Reading a nanobody's interface with a carbohydrate-binding module

How does a binder grip a surface rich in asparagine, whose amides need well-aimed hydrogen bonds, yet dotted with greasy tryptophan and leucine? That is the problem posed by this site on a carbohydrate binding module family 25 domain-containing protein from Thermoanaerobacterales. Nothing here is measured in a laboratory: the structures are computed, and each effect is judged from the modelled interface.

Target: MYNLHPGFTISPVPSKVGEKCKIRYHGLLATSGADQVWLRTGYGTGPWQNIYDYRMNKVGPNEWEQTVEITREGQFNFCFKDSANNWDNNNGLNWSYTIRR

Starting nanobody: QVQLVEYGGGSVQAGGYLRLSCVASGSTFSNYSMGWYRQAPGKERELVASIFTDDRTYYADSVKGRFTISRDNAKNTVYLQMNSLKPEDTAVYYCAAQDSDEPNGLYWGQGTQVTVSS

Structure prediction before any mutation:
């Protein structure tokens, strides 16, 4: 695909409702000097449902962190944006995990 | 909604330079993050450089110090200055745009061939 090196880690890998997953971000927005990174989450395979923007915490040079709780089964989606409305979203494909009850 | 046309590709000897340009039409250019991608035969298309709506830039490690991305919003144009070219830079180069308000995908140009001979 177009961006073969996603600039984040996620632990644990999301799989079940109720899990709390820590996301560390060091991707394009961070390395290009964003003042603030936001994590956008949503659910579903069509238009996203339950969209929320989490303000990420800066934890080092070019390192941002946030923990999210998985609240719905199905497809959990996420991407990143900055304060200047720039996106790191896998060229519009985003990133997703399948969530079970 | 935006059309992109690349110019400036061609053949050059190793150590040479080329300047690519990409002209956008059909939308407000300043609202787009712009990028250059390249694809060599048998390889995946890769991001080479980006310039964001606030003029911050990103460069792939393989081109840092050799390539410079810039934009001229008055001319709806993004540029890639490619210096110290290597045979490994041989690829089709694509201009890409992402709408900051509707980031569902990228708009692509048709591509322009860059060939660097030893």
């Amino acid at each position: 695909m177009y961006n073969l090196h996603p600039g984040f880690t996620i632990s644990p890998v999301p799989s079940k409702v109720g899990e709390k997953c820590k996301i560390r971000y060091h991707g394009l927005l961070a390395t290009s000097g964003a003042d603030q990174v936001w994590l956008r989450t949503g659910y579903g395979t069509g238009p996203w449902q339950n969209i929320y923007d989490y303000r990420m915490n800066k934890v080092g040079p070019n390192e941002w962190e946030q923990t999210v709780e998985i609240t719905r089964e199905g497809q959990f989606n996420f991407c990143f944006k900055d304060s200047a409305n720039n996106w790191d979203n896998n060229n519009g494909l985003n990133w997703s995990y399948t969530i079970r009850r | 909604q935006v059309q992109l046309v690349e110019y400036g590709g061609g053949s050059v000897q190793a150590g040479g330079y080329l300047r690519l340009s990409c002209v956008a039409s059909g939308s407000t250019f300043s609202n787009y993050s712009m990028g250059w991608y390249r694809q060599a035969p048998g390889k995946e298309r890769e991001l080479v450089a980006s310039i964001f709506t606030d003029d911050r830039t990103y460069y792939a490690d393989s081109v840092k110090g050799r390539f410079t991305i810039s934009r001229d919003n008055a001319k709806n144009t993004v540029y890639l200055q490619m210096n110290s070219l290597k045979p490994e830079d041989t690829a089709v180069y694509y201009c890409a745009a992402q709408d900051s308000d509707e980031p569902n995908g990228l708009y692509w140009g048709q591509g322009t061939q860059v060939t660097v001979s030893s």

Numbering runs sequentially along each chain, not by an antibody scheme. Replacements are always in the binder, and target residues are marked as such. Each variant is made from the current lead, initially the starting nanobody, and compared with it.

1. Q: In CDR2, T53 hydrogen-bonds to target N86. In CDR3, E102 has no steady partner, while P103 rests on target W87 and bonds through its backbone to target N89. Does T53->I + E102->R + P103->T give better predicted affinity? A: No, poorer. T103 adds contact with target C79, but I53 trades a hydrogen bond for packing, and binder S33, R56 and S100 each lose a hydrogen bond. These polar losses may outweigh the gain.

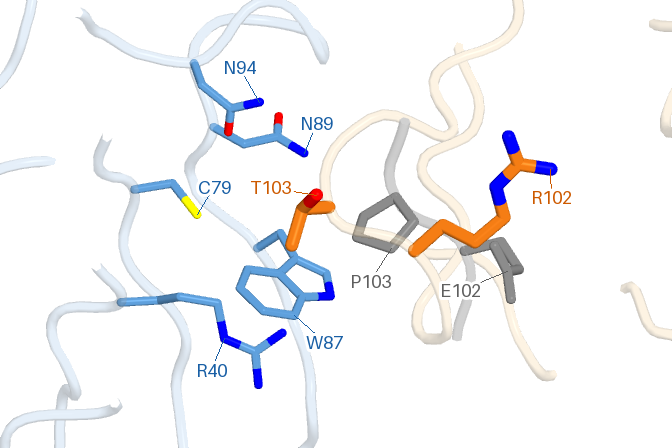
P103->T and E102->R near target C79, W87 and N89, with old side chains gray, new ones orange and target residues blue. In every panel, a dashed line is a polar contact in that particular model; the text follows the consensus of the predictions, so the two can differ.

2. Q: Q98 in CDR3 hydrogen-bonds to target N89, and P103 lies against target W87. True or false: Q98->N + P103->T is predicted to favor binding. A: False; it is expected to disfavor binding strongly. The model finds no reliable docking arrangement, so there are no contacts to explain why.

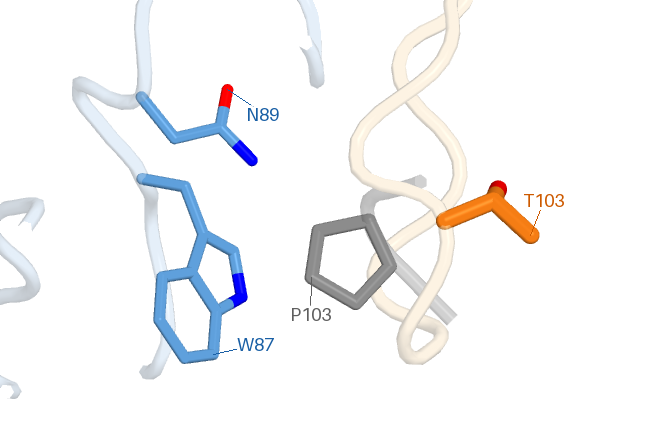
P103->T laid onto the lead's pose, beside target W87 and N89.

3. Q: Again Q98 bonds to target N89, and E102 has no lasting contact. Would Q98->N + E102->R mature predicted affinity? A: No, it erodes it sharply, and the placement is uncertain. The shorter amide, shared with the previous variant, may suit this lead poorly, but it is never tested alone.

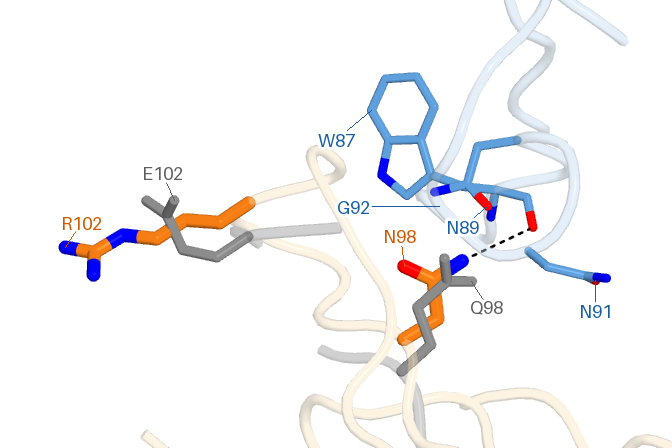
Q98->N and E102->R near target W87, N89 and N91.

4. Q: R56 in CDR2 hydrogen-bonds to target L29 and S32 and forms a salt bridge with target D82. S100 in CDR3 bonds to target N85 and W87. Does R56->H + S100->F improve predicted affinity? A: No, it is far poorer, with no trustworthy complex. Histidine lacks arginine's reach and dependable charge, and phenylalanine may crowd serine's place; either could be responsible.

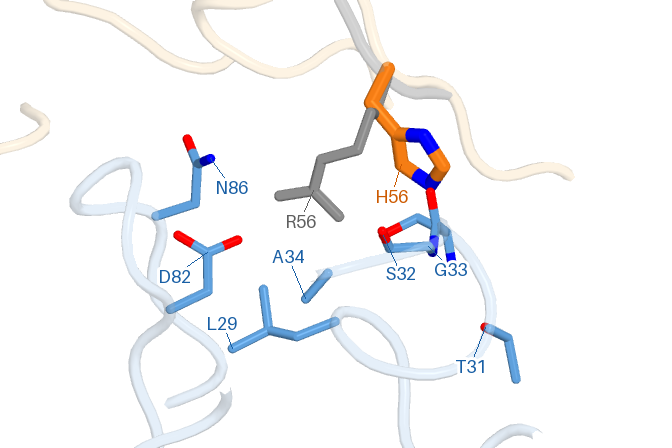
R56->H laid onto the lead's pose, near target L29, S32 and D82.

5. Q: S100 sits against target N85, while N104 in CDR3 only grazes target N91 and G92. True or false: S100->Y + N104->T should favor binding in the model. A: False; predicted binding is much weaker and the docking unresolved. Both variants with a ring at 100 fare badly, hinting at limited room, though each carries another replacement.

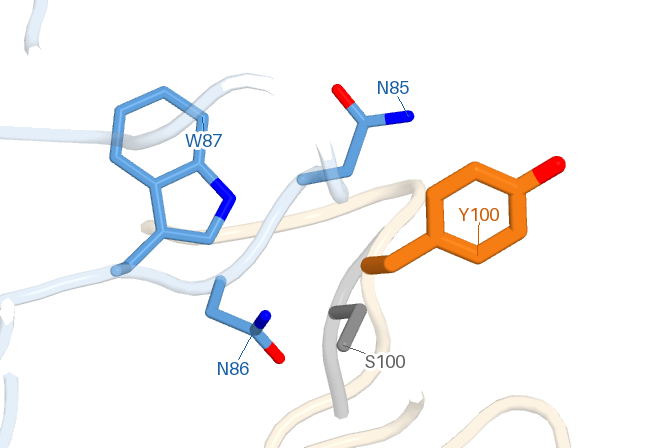
S100->Y beside target N85, N86 and W87.

6. Q: D54 in CDR2 touches target A84, and P103 meets target W87 and N89. Would D54->I + P103->L count as affinity-maturing in the prediction? A: No, computed affinity drops steeply. With no dependable structure, it is unclear which hydrophobic replacement is at fault.

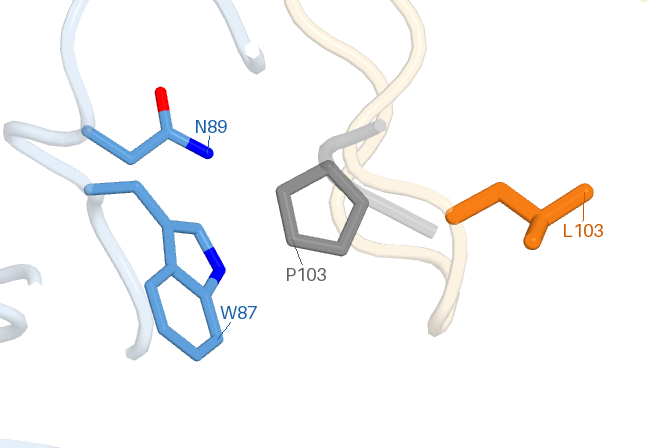
P103->L laid onto the lead's pose, near target W87 and N89.

7. Q: Late in CDR3, G105 brushes target N91 and G92, and L106 leans on target N91. Does G105->N + L106->F give better predicted affinity? A: Yes, better, and this becomes the current lead. N105 finds no steady partner, F106 keeps the contact with target N91, and binder N104 gains hydrogen bonds to target N89 and N94. The flat ring may suit the amide beneath it, or the pair may reposition the loop.

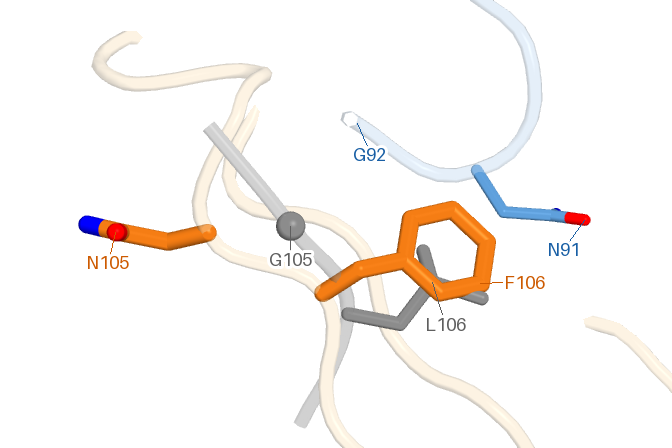
L106->F and G105->N beside target N91 and G92.

8. Q: S50 in CDR2 has no steady contact, T53 bonds to target N86, and Q98 to target N89. True or false: S50->N + T53->I + Q98->N is predicted to favor binding. A: True, and all three are carried forward. N50 still has no regular partner, and I53 nestles against target N86 while keeping its backbone bond. N98 holds target N89 and adds a bond to the backbone of target W87, a plausible source of the gain. Since T53->I and Q98->N appeared in poorer variants earlier, their surroundings seem to matter.

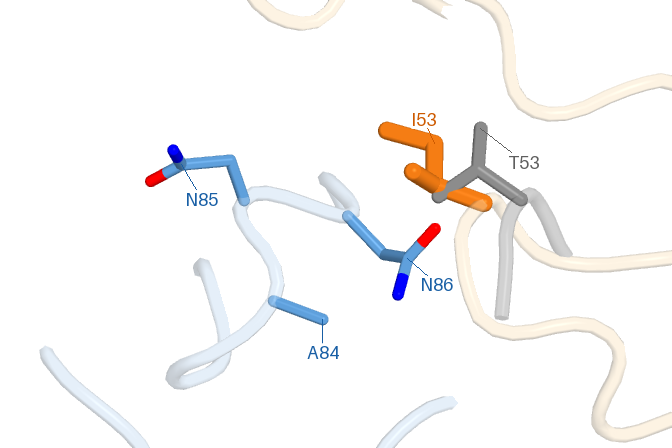
T53->I beside target A84, N85 and N86.

9. Q: D54 now touches target A84 and bonds to target N86, while N98 links target W87 and N89. Would D54->Y + N98->F mature predicted affinity? A: No, it erodes it badly, and the model cannot settle on a complex. Phenylalanine cannot supply the amide's hydrogen bonds, and either ring may be too bulky.

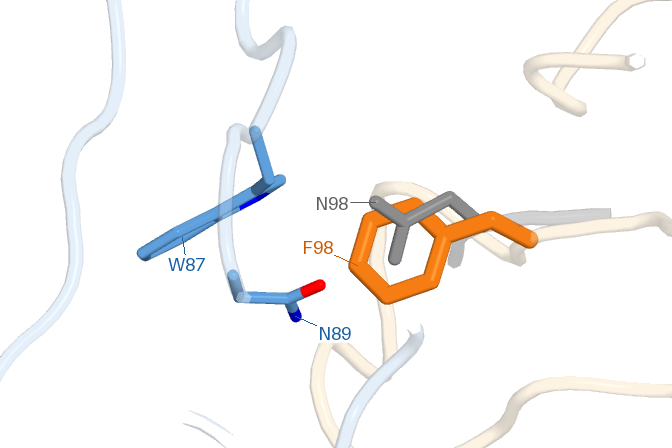
N98->F near target W87 and N89.

10. Q: I53 lies against target N86, and F106 covers target N91 and G92. Does I53->H + F106->L improve predicted affinity? A: No, it is much poorer. H53 hydrogen-bonds to target A84, N85 and N86, and L106 touches target N91 and L93. However, binder Y37, in the framework, loses its bond to target N91, and N98 its bond to target W87. The new contacts appear to come at the cost of established ones.

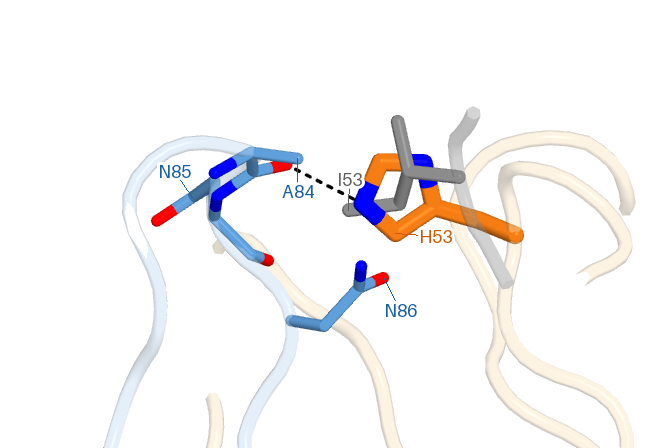
I53->H beside target A84, N85 and N86.

11. Q: F52 in CDR2 spans target L28, S32 and N86, and I53 also meets target N86. True or false: F52->M + I53->L should favor modelled binding. A: False; it is predicted to disfavor binding. L53 adds contact with target N85, but M52 no longer touches target S32, and N98 loses its bond to target W87. A flexible chain may fill this spot less well than a ring.

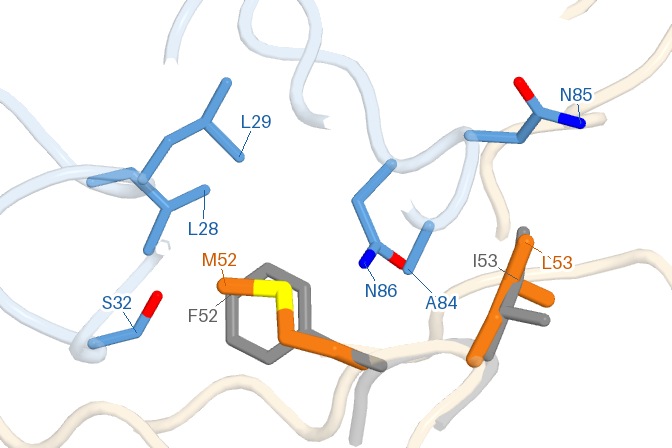
F52->M and I53->L near target L28, S32, N85 and N86.

12. Q: D54 contacts target A84 and N86, while D99 in CDR3 merely skims target W87. Would D54->I + D99->I be affinity-maturing in the model? A: No, predicted affinity declines. I54 still touches target A84 but cannot replace aspartate's bond to target N86, and I99 remains peripheral. Binder N104 also loses its bond to target N94. Added hydrophobicity apparently does not repay these losses.

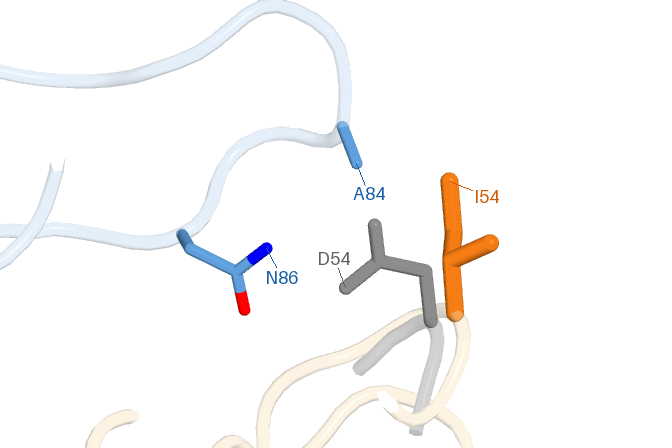
D54->I beside target A84 and N86.

13. Q: P103 meets target W87 and N89, and N105 has no steady partner. Does P103->T + N105->G give better predicted affinity? A: Yes, better, making this the current lead. T103 tucks against target W48, C79 and W87, and its backbone bonds to target N89 and N94, though N104 gives up its own bond to the latter. Unlike proline, threonine has a backbone NH to donate, which may help. Yet the same replacement appeared in poorer variants 1 and 2, so any benefit seems to depend on context.

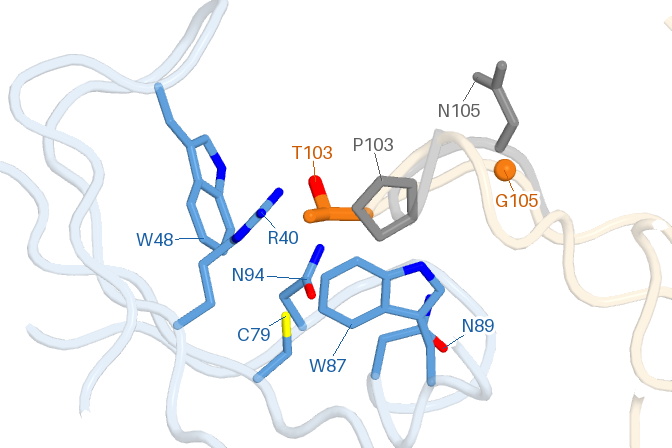
P103->T and N105->G, with target W48, C79, W87, N89 and N94.

14. Q: R56 pairs with target D82 and contacts target S32 and G33, while T103 sits among target W48, C79 and W87. True or false: R56->T + T103->Y is expected to favor binding. A: False; predicted binding weakens. Y103 bonds to the backbone of target W48 but leaves target C79. T56 hardly reaches target S32, the salt bridge is gone, and D54 loses its contacts. The loosened CDR2 is a likely cause.

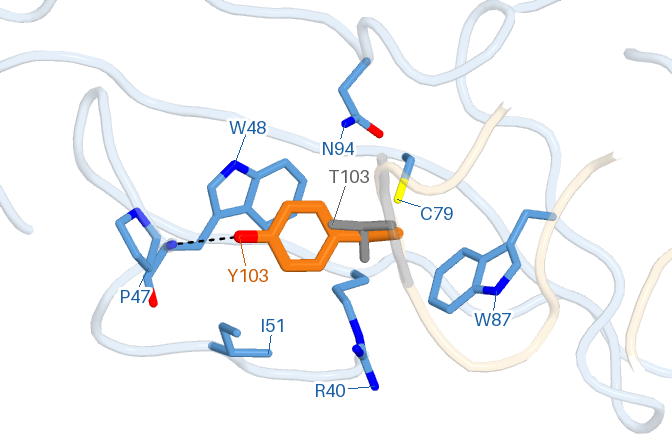
T103->Y near target W48, C79, W87 and N94.

15. Q: T103 engages target W48, C79, W87, N89 and N94, and F106 covers target N91 and G92. Would T103->P + F106->L mature predicted affinity? A: No, it erodes it greatly. P103 keeps only target W87 and N89, L106 only target N91, and N98 loses its bond to target W87. That bond also disappears in variant 10, so F106 may help position CDR3.

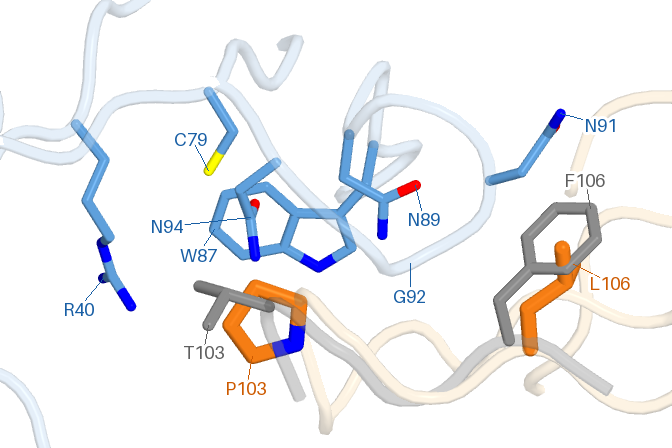
T103->P and F106->L near target C79, W87, N89, N91 and G92.

16. Q: R56 pairs with target D82, N98 bonds to target W87 and N89, and E102 lightly touches those last two. Does R56->Y + N98->M + E102->Y improve predicted affinity? A: No, it is far poorer, and no credible docking emerges. Removing both a charge pair and a hydrogen-bonding amide is probably costly, though the individual effects cannot be separated.

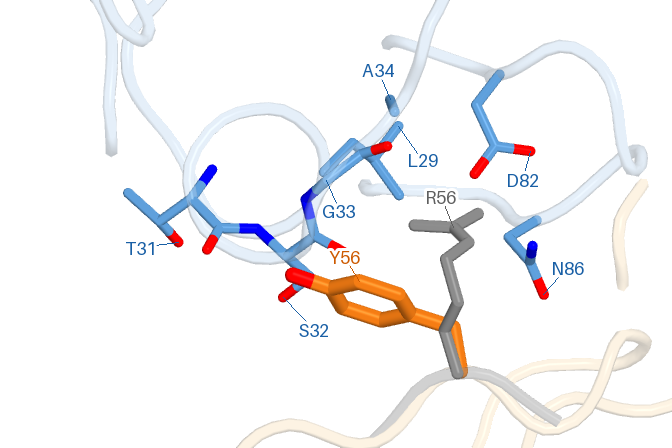
R56->Y laid onto the lead's pose, near target S32, G33 and D82.

The best design is variant 13, which carries S50->N + T53->I + Q98->N + P103->T + L106->F. Its interface is modelled with confidence, and its predicted binding is far better than the starting nanobody's.

Final nanobody: QVQLVEYGGGSVQAGGYLRLSCVASGSTFSNYSMGWYRQAPGKERELVANIFIDDRTYYADSVKGRFTISRDNAKNTVYLQMNSLKPEDTAVYYCAANDSDETNGFYWGQGTQVTVSS

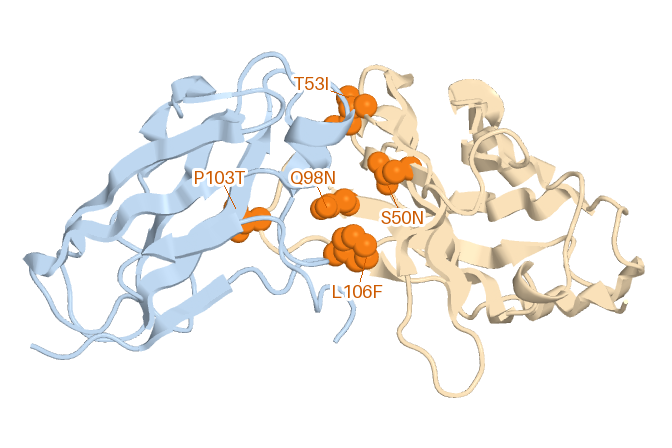
The final complex, with the target pale blue, the binder pale orange and side chains that differ from the start as orange spheres.

What does this target want? In CDR2, the predictions favor an aromatic ring at 52 against target L28, S32 and N86, isoleucine at 53 and a hydrogen-bonding aspartate at 54 beside target N86, and arginine at 56 to reach target D82. Binder L47 and Y58 also cover target L28. In CDR3, they favor a short amide at 98 for target W87 and N89, a small residue at 100, threonine at 103 against target W48, C79 and W87, and phenylalanine at 106 over target N91, which framework Y37 and W108 also contact.

The predictions discourage giving up the salt bridge, putting bulky side chains at 98 or 100, and trading hydrogen bonds at 54 or 98 for hydrophobic surface. Because every variant combines replacements, these preferences are inferences, and those at 53, 98 and 103 emerge only once F106 is present.